# Editing a minibinder against a phage head-tail connector protein

The target is the phage gp6-like head-tail connector protein from Rhodobacterales.

Target sequence: MTPYLVVPPATMPVDLAALKAHLRVDGYTDNAQIEALQAGAVAMLDGWGGALGRCILPQTWAIDVTGPGPHLLPFPDASDVAVTAEGGALSSVQRNGALGVSVEVQDASAGQDITITAQYALPDARRPAAEVLIKLIVGNWYENRESVVVGMSVNELPMAANALISALRWFRV

Starting binder sequence: SNEEELKILDIIKDIVDRILRKIAEIVSKMNLSDETKERLREILFEIDYEITKAFEEVREEIESQ

All structures and binding effects here are computed predictions, not laboratory measurements.

## Arg21→Ile and Leu44→Tyr

With Arg21→Ile in the binder's first helix and Leu44→Tyr in its second, computed binding goes down. Arg21 hydrogen-bonds to the backbone of target Ala98 and rests against Ala98 and Trp170, whereas isoleucine keeps only the Ala98 packing. Binder position 44 just grazes target Leu99 either way, so losing arginine is the likelier cause. The starting design remains the reference.

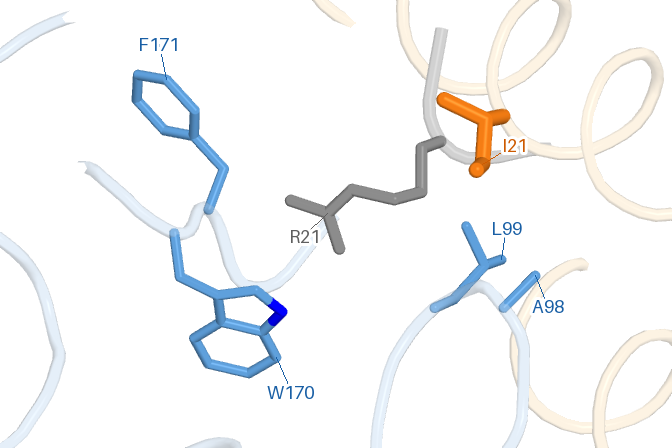
Arg21→Ile near target Ala98, Trp170 and Phe171, with the old side chain gray, the new one orange and target residues blue. The close-ups each come from a single predicted structure, whose polar contacts are dashed; the discussion ignores those that don't recur across predictions.

## Tyr49→Met and Glu56→Asp

Tyr49→Met and Glu56→Asp, both in the second helix, come out ahead in the prediction and become the reference. Methionine still packs on target Pro70 but gives up tyrosine's hydrogen bond to Glu104, and the shorter aspartate loses the salt bridge to target Arg95. Those losses cannot explain a gain. Contacts appearing elsewhere might, including a hydrogen bond from binder Arg21 to the backbone of target Phe171.

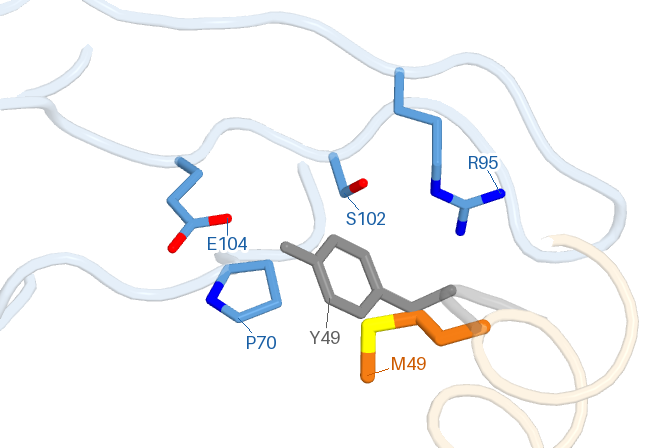
Tyr49→Met with target Pro70, Arg95, Ser102 and Glu104.

## Leu20→Ala and Leu44→Ala

Leu20→Ala with Leu44→Ala ranks far lower, yielding no reliable bound arrangement. In the reference, these leucines touch target Ala98 and Leu99, respectively. Trimming both probably removes nonpolar support for that loop, and may also loosen the binder's own helix packing. Both leucines stay.

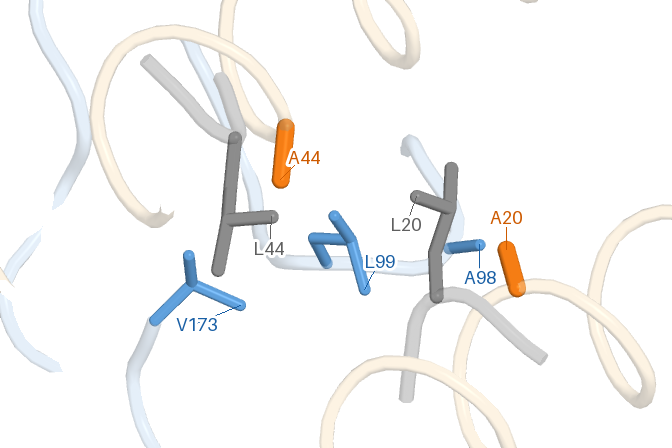
Leu44→Ala and Leu20→Ala beside target Ala98, Leu99 and Val173.

## Arg21→Lys and Phe45→Asn

Combining Arg21→Lys and Phe45→Asn is predicted to diminish binding sharply, leaving the binder's placement uncertain. Lysine keeps the charge but lacks the branched tip with which arginine can bridge the target backbone at Ala98 and Phe171. Small, polar asparagine replaces a ring lying against target Pro70, Leu72 and Ser102. Either edit could be responsible, and neither is kept.

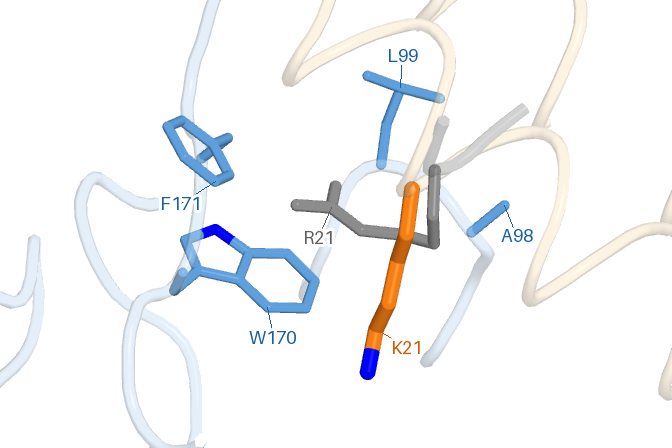
Arg21→Lys, overlaid on the earlier design's pose, with target Ala98, Trp170 and Phe171.

## Leu20→Ile

Leu20→Ile leaves computed binding about level. Isoleucine retains the contact with target Ala98 and adds Leu99, while contacts elsewhere are both gained and lost. A nonpolar side chain of the same size seems to serve equally well, and the reference keeps leucine.

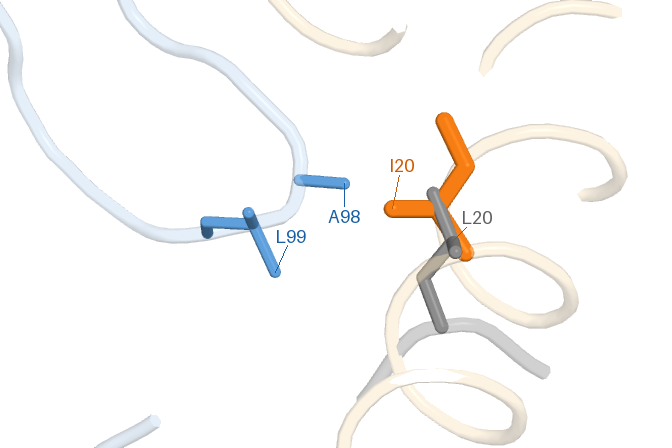
Leu20→Ile next to target Ala98 and Leu99.

## Arg41→Tyr

The modelled interaction gets stronger with Arg41→Tyr in the second helix, making this design the reference. Arginine touches target Leu72, Arg172 and Val173 and hydrogen-bonds to the Val173 backbone, but also brings its positive charge close to Arg172. Tyrosine packs on target Phe171 and Val173 instead. Relieving the repulsion while covering a nonpolar patch plausibly outweighs the lost hydrogen bond.

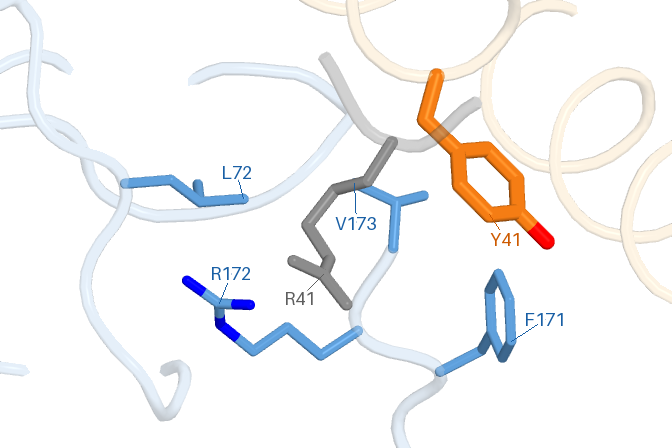
Arg41→Tyr among target Leu72, Phe171, Arg172 and Val173.

## Ser28→Ala, Arg39→Lys and Lys53→Arg

Together, Ser28→Ala, Arg39→Lys and Lys53→Arg are predicted to boost binding, and all three enter the reference. Binder position 28 still touches target Phe171, now with a nonpolar side chain, and position 39 has no lasting target contact. Like lysine, Arg53 packs on target Arg95 and forms a salt bridge with Glu104, though its charge sits near Arg95. Binder Met49 also gains contact with Arg95. These modest differences single out no one edit.

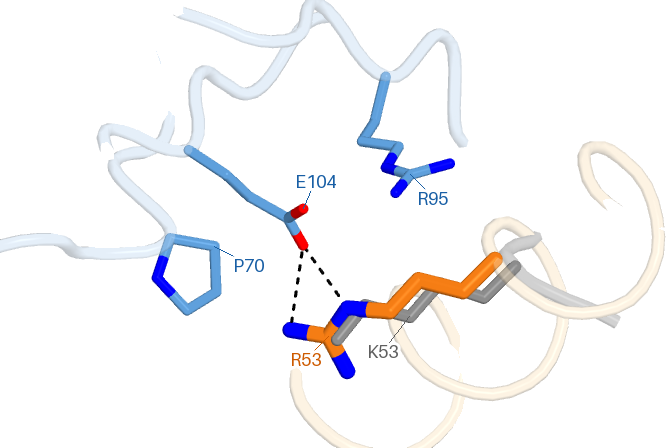
Lys53→Arg with target Pro70, Arg95 and Glu104.

## Leu20→Val, Tyr41→Gln and Arg53→Lys

The design carrying Leu20→Val, Tyr41→Gln and Arg53→Lys falls behind in the prediction and is set aside. Valine touches target Ala98 and Leu99, and glutamine still meets Val173, though without an aromatic face. Lys53 loses the salt bridge to target Glu104. Because lysine makes that bridge in an earlier design, the loss may depend on the accompanying edits.

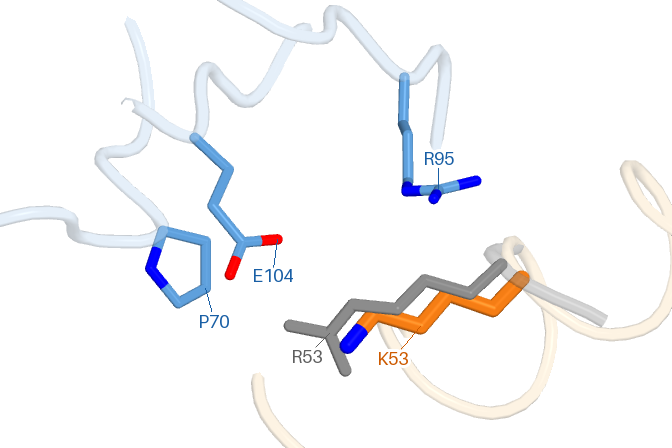
Arg53→Lys facing target Pro70, Arg95 and Glu104.

## Glu25→Asp

Computed binding is essentially unchanged by Glu25→Asp in the first helix. Glutamate only brushes target Phe171, and aspartate makes no steady contact, so there appears to be little to lose. The reference keeps glutamate.

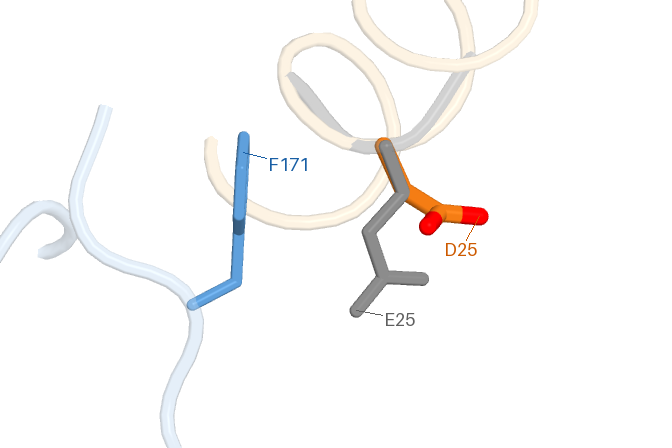
Glu25→Asp near target Phe171.

## Leu20→Asp

Leu20→Asp makes the modelled interaction weaker and is dropped. Aspartate still touches target Ala98, but a methyl group offers its charge nothing in return for displaced water. Given that isoleucine is tolerated, nonpolar character probably matters more here than exact shape.

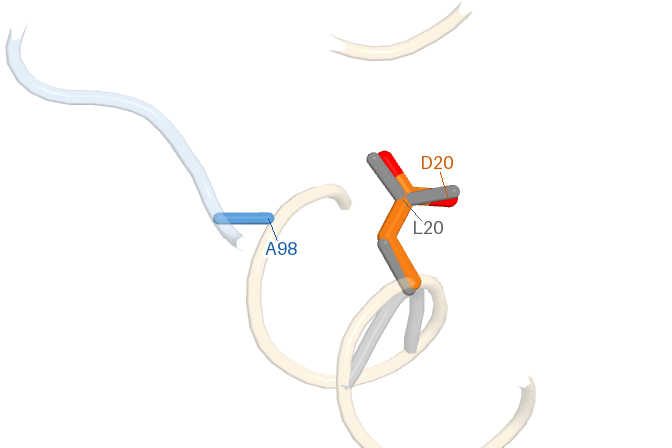
Leu20→Asp against target Ala98.

## Arg21→Trp and Met49→Tyr

Computed binding goes down steeply with Arg21→Trp and Met49→Tyr. Tryptophan lies against target Leu99 and Phe171, abandoning arginine's backbone hydrogen bonds and its packing on Ala98 and Trp170. Tyr49 regains the hydrogen bond to target Glu104 but loses Ser102. Neither new contact appears to make up for these losses, and the reference stands.

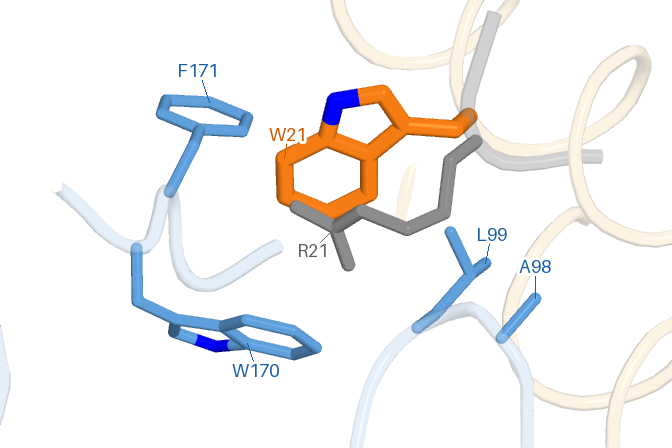
Arg21→Trp with target Ala98, Leu99, Trp170 and Phe171.

## Arg21→Met, Tyr41→Trp and Phe45→Leu

Arg21→Met, Tyr41→Trp and Phe45→Leu together rank lower and are not retained. Methionine touches target Ala98 but cannot donate arginine's hydrogen bonds. Leu45 holds target Leu72 and Leu99 while losing Pro70 and Ser102. Trp41 spreads onto target Leu99 and Arg172, and any benefit from that may be masked by the other edits.

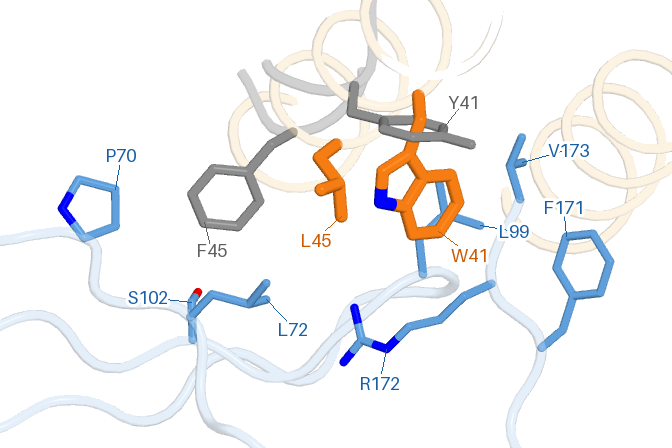
Phe45→Leu and Tyr41→Trp with target Pro70, Leu72, Leu99, Ser102, Arg172 and Val173.

## Arg21→Val and Leu44→Tyr

With Arg21→Val and Leu44→Tyr, the design comes out far behind in the prediction. Tyr44 sits more fully on target Leu99, but short valine scarcely reaches Ala98 and makes no hydrogen bonds to the target. Binder Ala28 also loses target Phe171. This again suggests a need for arginine's reach, so the reference is unchanged.

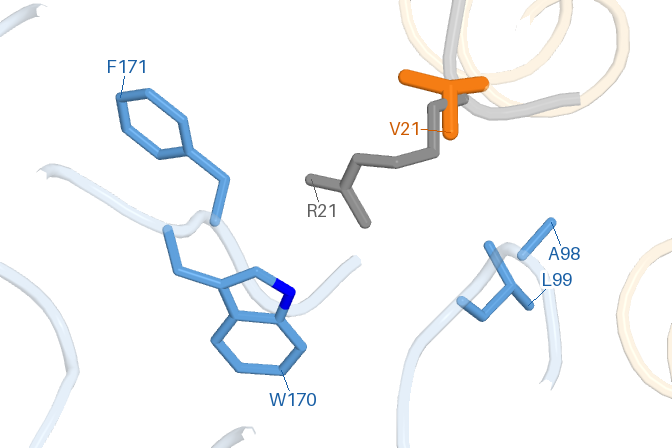
Arg21→Val beside target Ala98, Trp170 and Phe171.

## Lys13→Thr, Arg21→Phe and Phe45→Trp

Lys13→Thr, Arg21→Phe and Phe45→Trp send computed binding far down, with no dependable model of the complex. Threonine is probably too short for lysine's hydrogen bond to the backbone of target Asn96, and phenylalanine cannot supply arginine's. Tryptophan may crowd the surface around target Pro70 and Leu72. These possibilities cannot be separated, and all three edits are discarded.

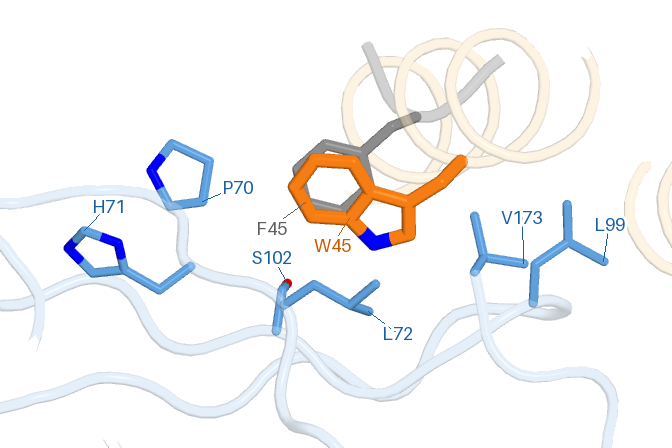
Phe45→Trp amid target Pro70, Leu72, Leu99 and Ser102.

## Phe45→Ser

On its own, Phe45→Ser makes the modelled interaction much weaker. Phenylalanine spans target Pro70, Leu72, Leu99 and Ser102, whereas serine only skims the leucines. Binder Arg21 also loses target Trp170 and its hydrogen bond to Phe171. The ring therefore seems both to cover nonpolar surface and to steady other contacts, and it stays.

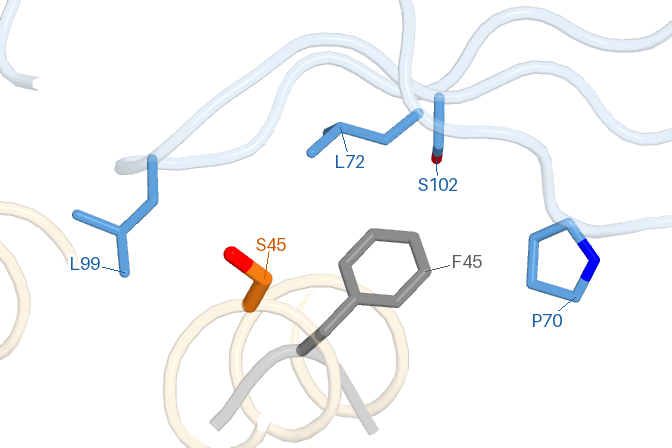
Phe45→Ser with target Pro70, Leu72, Leu99 and Ser102.

## Leu20→Phe and Asp48→Gly

Leu20→Phe plus Asp48→Gly is predicted to diminish binding severely, and no trustworthy placement emerges. In the reference, Asp48 nestles against target Gly97, Ala98 and Leu99, hydrogen-bonding to the backbone of the latter two. Glycine removes that side chain and tends to destabilize helices, while phenylalanine may crowd Ala98. Neither edit carries forward.

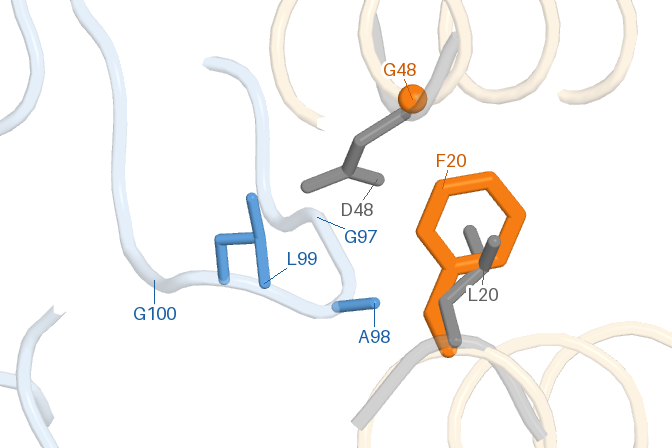
Asp48→Gly and Leu20→Phe, overlaid on the earlier design's pose, along target Gly97, Ala98 and Leu99.

## Tyr41→Arg and Asp48→Glu

Tyr41→Arg with Asp48→Glu ranks much lower and is not adopted. Arg41 hydrogen-bonds to the backbone of target Leu73 but restores the like charge beside Arg172. Glutamate keeps aspartate's contacts, yet the binder shifts, and its Lys13, Phe45 and Met49 lose target Asn96, Leu99 and Arg95, respectively. The longer acid may push the helix out of position, compounding the earlier disadvantage of Arg41.

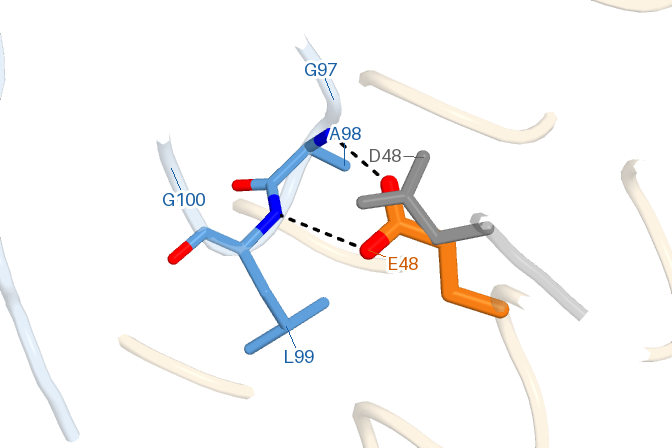
Asp48→Glu at target Gly97, Ala98 and Leu99.

## What the predictions favor

The best design carries Ser28→Ala, Arg39→Lys, Arg41→Tyr, Tyr49→Met, Lys53→Arg and Glu56→Asp. It ranks far higher than the start, with a confidently predicted interface.

Final binder sequence: SNEEELKILDIIKDIVDRILRKIAEIVAKMNLSDETKEKLYEILFEIDMEITRAFDEVREEIESQ

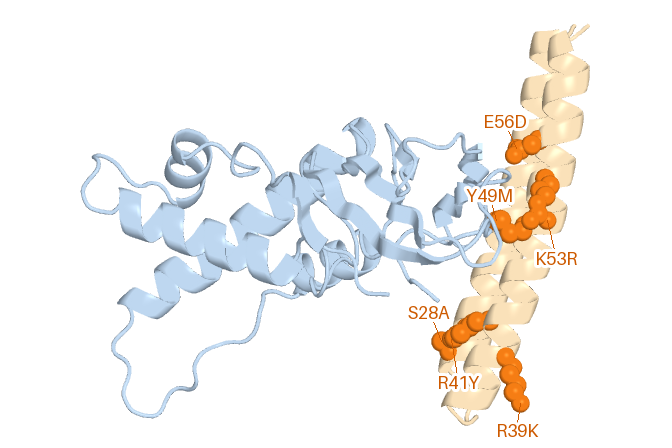
The final complex, with the target pale blue, the binder pale orange and side chains differing from the start as orange spheres.

The predictions favor holding the target's Gly97–Leu99 loop by its backbone, with a short acid at binder position 48 and arginine at 21, which also reaches target Phe171. Every design replacing either residue falls behind, although always alongside other edits.

Single edits give firmer support for phenylalanine at binder position 45, over target Pro70 and Leu72; leucine or isoleucine at 20, against Ala98; and tyrosine over arginine at 41, beside Val173. Around target Arg95 and Glu104, the favored binder combination is Met49, Arg53 and Asp56, the last forming a salt bridge with Arg95 in the final model, though their separate contributions are unresolved.

The predictions argue against a small polar residue at binder position 45, an acid at 20, a positive charge near target Arg172, and trading backbone hydrogen bonds for nonpolar bulk.